Engineer: What does the starting design look like on its target, a DUF4237 domain-containing protein from Pseudomonadota?

The target sequence is: MPVGTRLDRYGEPNGSFLAPKGTPYEQRALAPGAKAEKYYEYEVIKPLPAIQGKIAPAFGEPGGGIQILPNMQDRVNVEWLLKNGYIREVR

The starting minibinder, 88 residues long, is: QTLFEQGFYFVKQAEPGDPEKDYKRLKKVLKKNVSSLEEAKQLLLMFDAAEFEYAPKMKSKKKRKQFIKAAKKLMKLMKKLIKKFENQ

Analyst: Every structure and binding effect discussed here is computed, not measured. Two binder helices meet the target. On helix 1, Phe8 lies against target Phe17, Gln52, Gly53 and Gln67, while Lys12 and Gln13 hydrogen-bond to the target's backbone. On helix 3, Leu45, Met46 and Ala49 provide nonpolar packing, and Asp48 and Glu53 form salt bridges with target Arg75 and Arg9, respectively. Each mutant is compared with the parent, meaning the best design so far, and substitutions are always in the binder.

Engineer: What happens with Tyr9Pro + Gln42Ile?

Analyst: Tyr9 rests on target Ala56, and Gln42 on target Ile51. The mutant ranks far worse and cannot be placed reliably on the target. Proline may disrupt helix 1, since it lacks the backbone NH a helix needs, but the two effects are not separated.

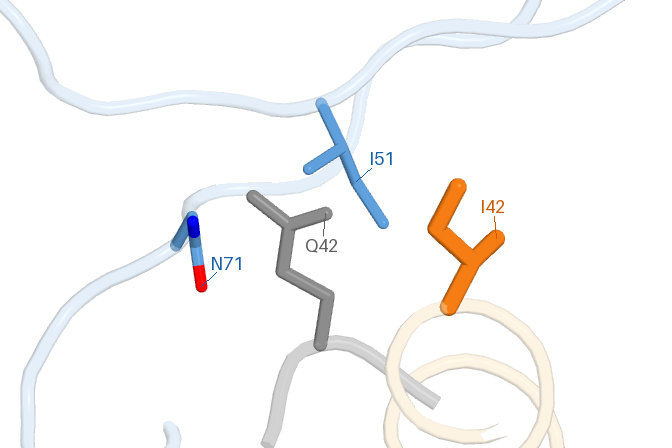
Gln42Ile beside target Ile51 and Asn71, with the old side chain gray, the new one orange and target residues blue. Each close-up shows one of several predicted models, with close polar atoms joined by dashes; a bond that most other predictions lack is treated as absent in the text.

Engineer: How about Glu53Thr + Tyr54Trp?

Analyst: Besides pairing with target Arg9, Glu53 hydrogen-bonds to the backbone of target Ser16 and Phe17. Binder Tyr54 touches that Phe17 and bonds to target Gln67. This is a far poorer predicted binder, with no dependable pose. Threonine lacks the charge and tryptophan the hydroxyl, so either could be responsible.

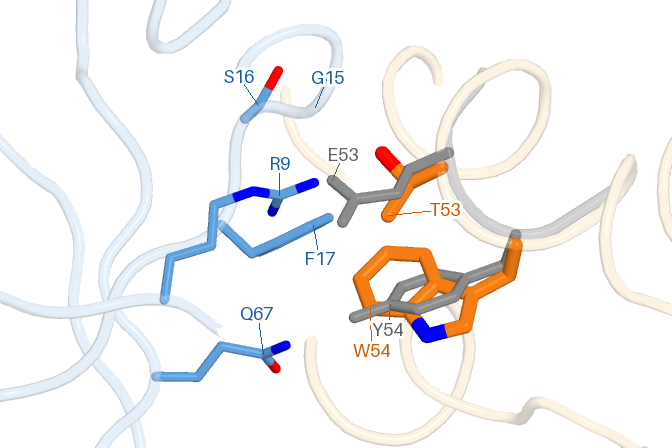
Glu53Thr + Tyr54Trp overlaid on the parent's pose, with target Arg9, Ser16, Phe17 and Gln67.

Engineer: And Phe52Ala?

Analyst: Phe52, on helix 3, leans against target Arg75. The substitution is expected to enhance affinity, and this mutant becomes the parent. Alanine still reaches Arg75, which suggests the ring is more bulk than the site needs.

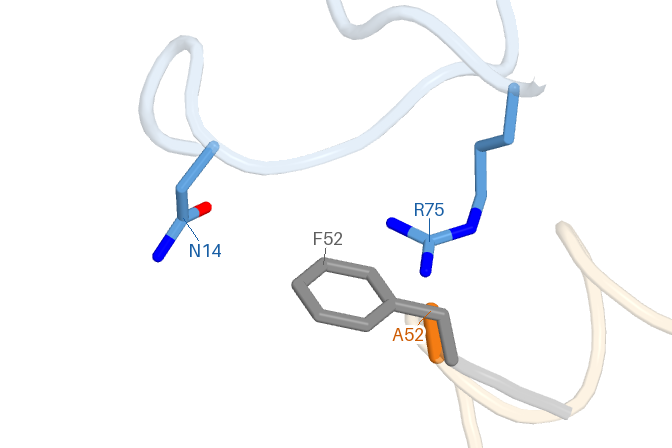
Phe52Ala near target Asn14 and Arg75.

Engineer: What does Lys12Gln + Ala52Tyr do?

Analyst: Lys12 bonds to the backbone of target Arg28 and Ala29 and touches target Ala58, while Ala52 meets target Arg75. The pair is predicted to diminish binding sharply. Gln12 lies against target Ile55 without those bonds, and Tyr52 keeps the Arg75 contact. Restoring a ring at 52 is a plausible cost, though this mutant alone cannot assign blame.

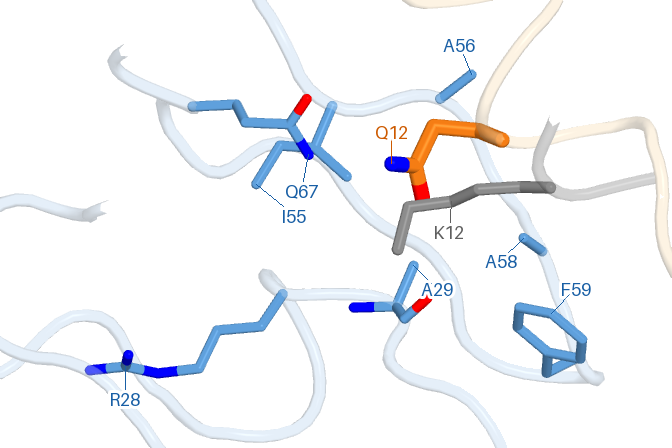
Lys12Gln among target Arg28, Ala29, Ile55 and Ala58.

Engineer: What about Pro16Glu?

Analyst: Pro16, on helix 1, has no consistent target contact in this parent. The ranking is about the same, so the parent stays. Glu16 reaches target Ala58 and Phe59 and bonds to the latter's backbone, but the added contacts bring no evident benefit here.

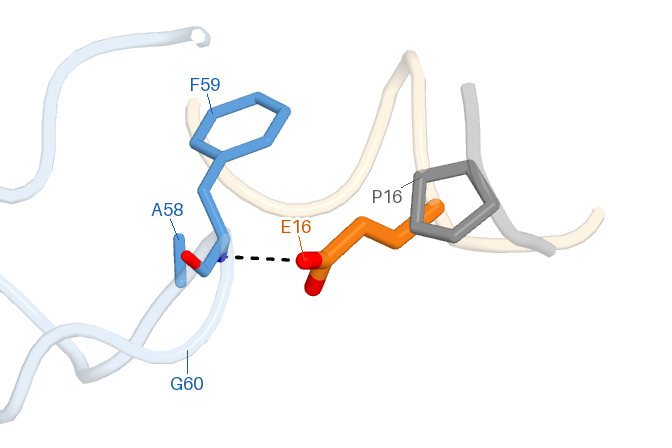
Pro16Glu beside target Ala58, Phe59 and Gly60.

Engineer: How does Glu5Arg + Leu45Arg fare?

Analyst: Glu5 sits against target Lys54, and Leu45 against target Asn71, Asp74 and Arg75. The mutant ranks far worse. Arg5 only grazes Lys54, while Arg45 bonds to Asn71 and the backbone of target Met72. Binder Phe4, Gln13 and Ala49 also lose contacts. Repulsion from Lys54, or a long charged chain replacing leucine, may shift the binder.

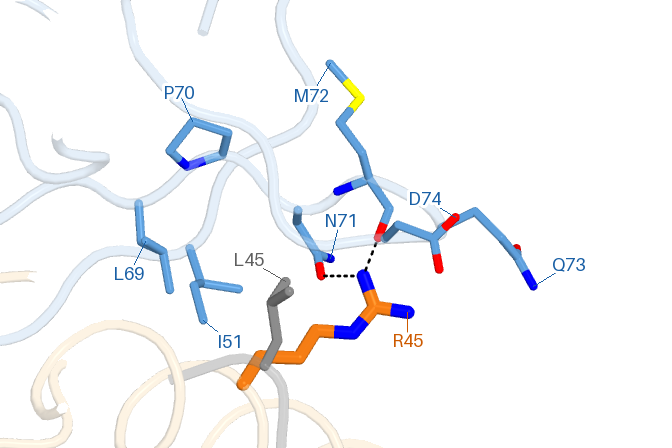
Leu45Arg with target Asn71, Met72 and Asp74.

Engineer: And Asp48Tyr?

Analyst: Asp48 lies against target Arg75 and forms a salt bridge with it. Tyrosine is expected to reduce affinity greatly. It still touches Arg75, but the charge pairing is gone, and binder Ala49 and Ala52 lose that arginine too. The aspartate probably holds Arg75 where its neighbours can pack against it.

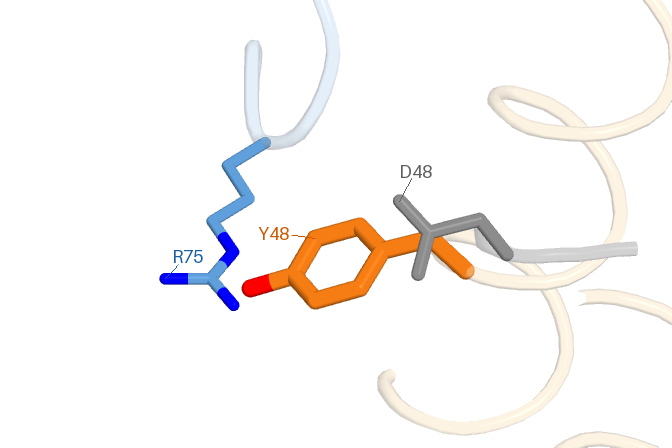
Asp48Tyr next to target Arg75.

Engineer: What comes of Gln13Val?

Analyst: Gln13 hydrogen-bonds to the backbone of target Pro57. Predicted binding is essentially unchanged, and the parent keeps glutamine. Valine merely brushes target Pro57 and Ala58, so that bond seems to contribute little.

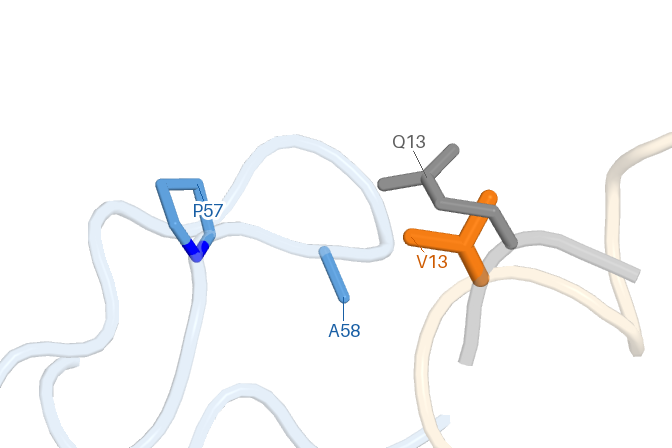
Gln13Val near target Pro57 and Ala58.

Engineer: What about Glu53Arg?

Analyst: Glu53 engages target Arg9 and the loop from target Gly15 to Phe17. The mutant is a much poorer predicted binder, and its placement is uncertain. Reversing the charge likely turns attraction to Arg9 into repulsion, and arginine's side chain cannot accept hydrogen bonds as a carboxylate does.

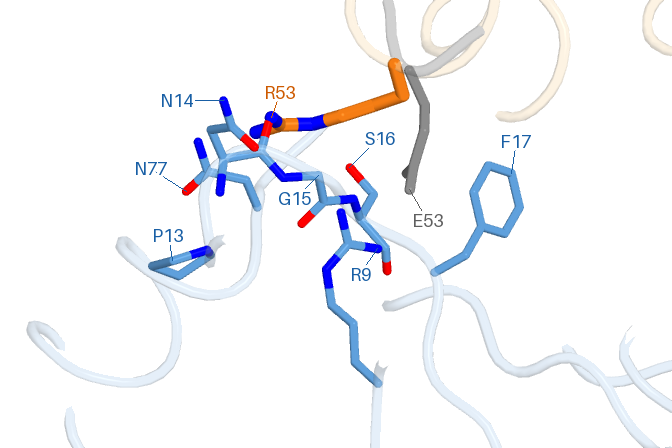
Glu53Arg overlaid on the parent's pose, with target Arg9, Gly15, Ser16 and Phe17.

Engineer: And Lys12Ile + Glu53Val?

Analyst: Lys12 bonds to the backbone of target Arg28 and Ala29, and Glu53 holds target Arg9, Ser16 and Phe17. Together the substitutions rank far worse, with no trustworthy pose. Neither nonpolar side chain can make those bonds. Losing Glu53 is the likelier cause, given the other mutants there, although it is not isolated here.

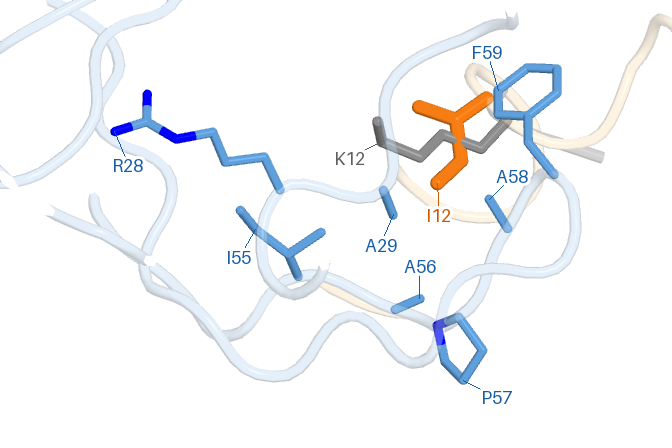
Lys12Ile overlaid on the parent's pose, with target Arg28, Ala29 and Ala58.

Engineer: What does Lys12Gln do by itself?

Analyst: It replaces the same lysine, with its contacts to target Arg28, Ala29 and Ala58. The mutant ranks about level with the parent and is not kept. Gln12 still touches Ala58 and bonds to the backbone of target Ala56, perhaps in compensation. That points to Tyr52, alone or in combination, as the trouble in Lys12Gln + Ala52Tyr.

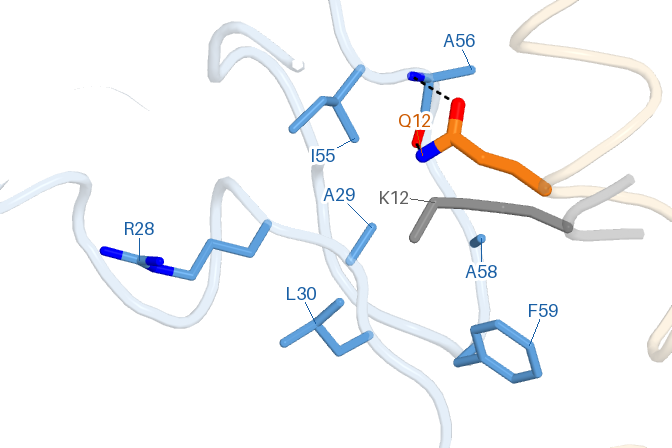
Lys12Gln with target Arg28, Ala29, Ala56 and Ala58.

Engineer: How about Ala52Pro?

Analyst: Ala52 touches target Arg75. Proline is predicted to diminish binding. It keeps that contact, and the backbone of binder Asp48 gains a bond to Arg75, but binder Leu45, Ala49 and Glu53 lose packing against target Arg75, Leu69 and Gly15, respectively. Proline probably distorts helix 3.

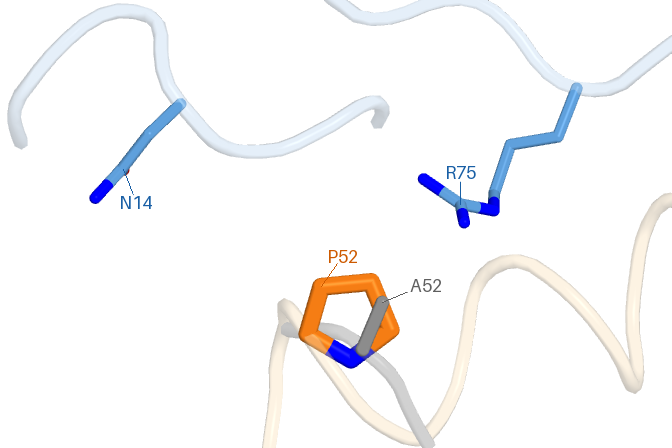
Ala52Pro near target Asn14 and Arg75.

Engineer: And Glu5Gln?

Analyst: Glu5 rests on target Lys54. Expected affinity hardly moves, so the parent stands. Gln5 makes only glancing contact with Lys54, suggesting that the negative charge matters little in this parent.

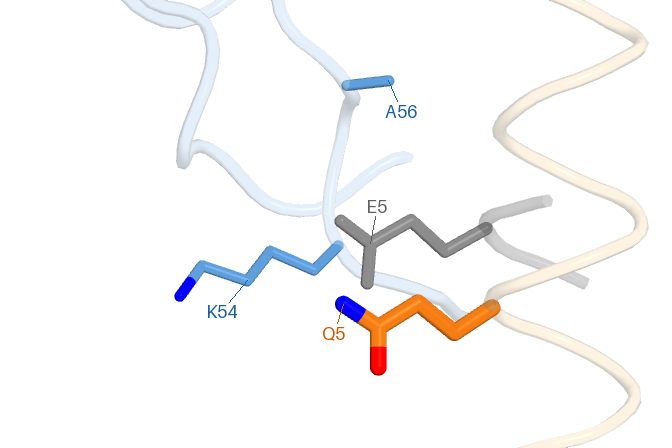
Glu5Gln beside target Lys54 and Ala56.

Engineer: What happens with Met46Ile?

Analyst: In this parent, Met46 only skims target Phe17 and Leu69. The mutant is a better predicted binder and becomes the parent. Ile46 settles against target Ile51 and Leu69. Binder Phe8 and Leu45 also reach Ile51, and binder Val11 reaches Phe17, although Lys12 loses target Ala58. The branched side chain appears to fit this hydrophobic strand surface more snugly than flexible methionine.

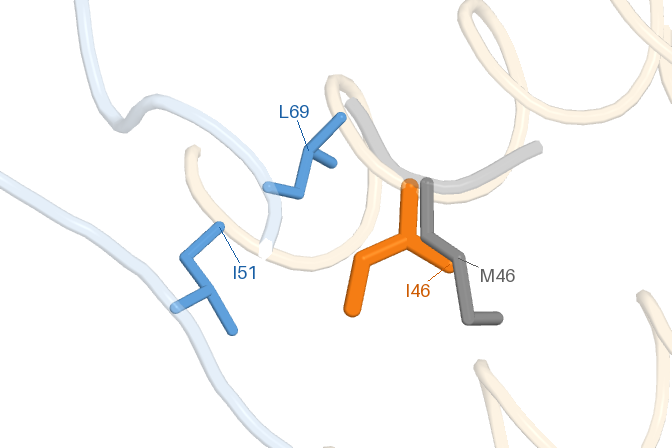
Met46Ile with target Ile51 and Leu69.

Engineer: What about Lys12Asn + Glu53Tyr?

Analyst: Lys12 now touches target Ile55 alongside its backbone bonds, and Glu53 still pairs with target Arg9. The mutant ranks worse. Asn12 bonds to target Gln67, while Tyr53 spreads over target Asn14, Gly15, Ser16 and Asn77 and bonds to target Arg75. Binder Tyr54 loses both Phe17 and Gln67 on the target. The new contacts apparently cannot repay those losses and the missing salt bridge.

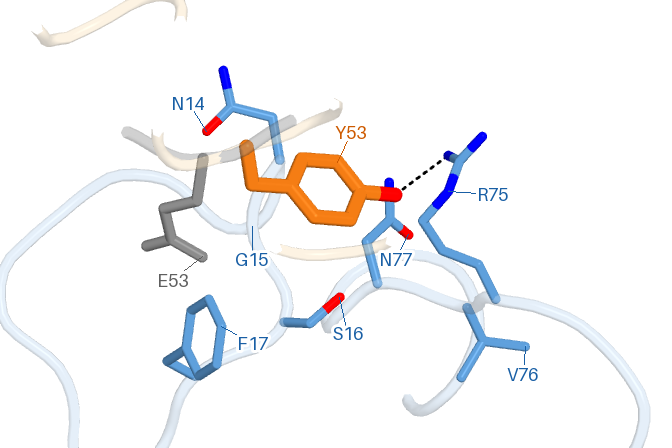
Glu53Tyr among target Asn14, Gly15, Ser16, Arg75 and Asn77.

Engineer: How does Phe4Ile fare?

Analyst: Phe4, on helix 1, lies against target Ile51. Predicted binding stays about the same, and the parent is retained. Ile4 just brushes target Ile51 and Gln52. Binder Lys12 regains target Ala58 while Tyr54 loses its bond to target Gln67, so small changes may cancel.

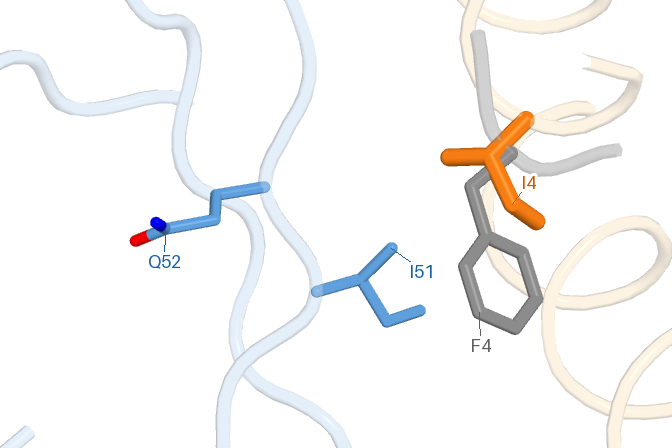
Phe4Ile beside target Ile51 and Gln52.

Engineer: And Phe4Ile + Pro16Glu?

Analyst: Phe4 touches target Ile51, and Pro16 in this parent touches target Phe59. The pair is predicted to boost binding greatly, and both substitutions carry forward. Ile4 grazes target Gln52, while Glu16 lies against target Ala58 and Phe59 and bonds to the Phe59 backbone. Binder Lys12 and Gln13 gain packing on that loop, though Lys12 loses its bond to target Arg28 and Val11 leaves target Phe17.

Perhaps a smaller residue at 4 lets helix 1 settle toward the loop. Neither substitution helps alone, but the single Pro16Glu mutant lacks Ile46, so the background may matter too.

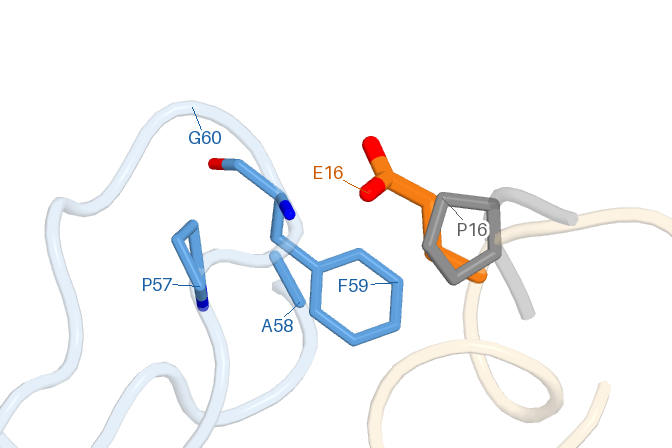
Pro16Glu with target Pro57, Ala58, Phe59 and Gly60.

Engineer: What does Tyr9Ala + Val29Ala do?

Analyst: Tyr9 rests on target Ala56, whereas Val29, on binder helix 2, has no persistent target contact. The pair is expected to reduce affinity. Ala9 scarcely reaches Ala56, and binder Lys12 loses target Ile55 and Ala56. Trimming Val29 might loosen the binder's own fold, which interface contacts would not show.

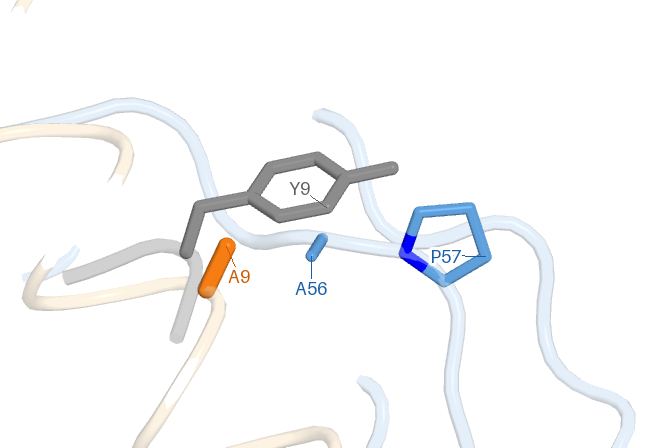
Tyr9Ala near target Ala56 and Pro57.

Engineer: And Tyr9Ala + Ala50Gly?

Analyst: Tyr9 again starts on target Ala56, and Ala50, on helix 3, touches target Phe17. This mutant ranks better and becomes the parent. Both new residues make only faint contact with those partners. Binder Glu5 gains target Gly53 and a bond to the backbone of target Lys54. Binder Lys12 recovers its bond to target Arg28 but loses target Ile55 and Ala56, and Glu53 loses target Gly15.

Less bulk may let the helices reseat. Since Tyr9Ala also appears in a poorer mutant, its partner substitution seems to matter, and it earns no credit alone.

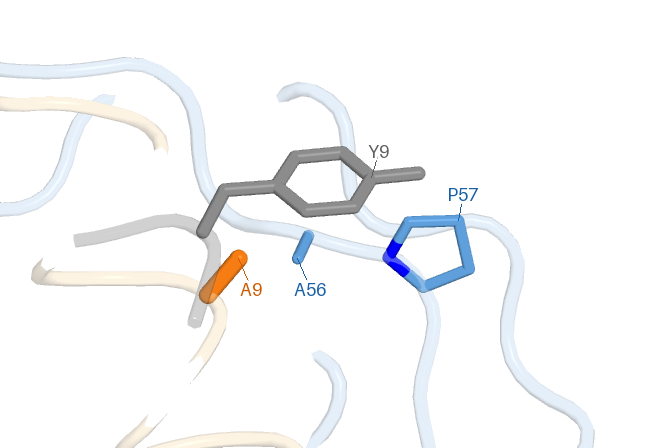
Tyr9Ala beside target Ala56 and Pro57.

Engineer: Which design ranks best overall?

Analyst: The one carrying Phe4Ile + Tyr9Ala + Pro16Glu + Met46Ile + Ala50Gly + Phe52Ala. It is a far better predicted binder than the start, and its interface is modelled with confidence.

Its sequence is: QTLIEQGFAFVKQAEEGDPEKDYKRLKKVLKKNVSSLEEAKQLLLIFDAGEAEYAPKMKSKKKRKQFIKAAKKLMKLMKKLIKKFENQ

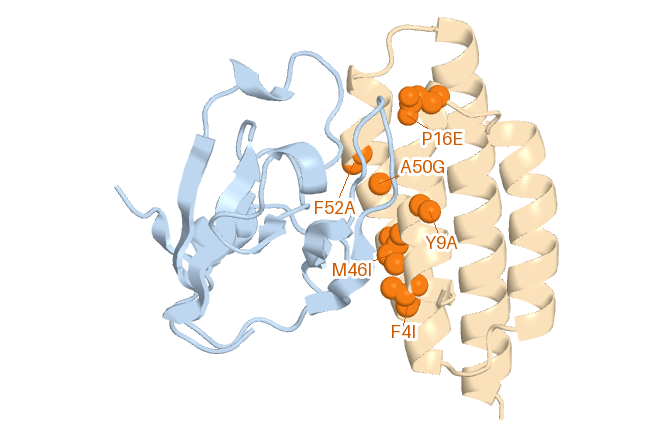
The whole final complex, with the target pale blue, the binder pale orange and side chains that differ from the start as orange spheres.

Engineer: So what does this target want from a binder?

Analyst: The predictions favor acidic residues at binder positions 48 and 53, facing target Arg75 and Arg9. They also favor close hydrophobic packing over target Phe17, Ile51 and Leu69, supplied by binder Phe8, Leu45, Ile46, Ala49 and Tyr54. Of those, only position 46 is varied alone, and isoleucine ranks above methionine. Binder position 52 does best with a small, helix-friendly alanine.

On helix 1, the favored design bonds to the target's backbone through Glu5, Lys12, Gln13 and Glu16, though glutamine at 5 or 12 and valine at 13 are tolerated. Glu16 is favored together with Ile4, and Ala9 together with Gly50. The predictions argue against removing the acid at 48 or 53, putting a ring or proline at 52 and, less certainly because they come from paired substitutions, proline at 9, arginines at 5 and 45, or alanine at 29.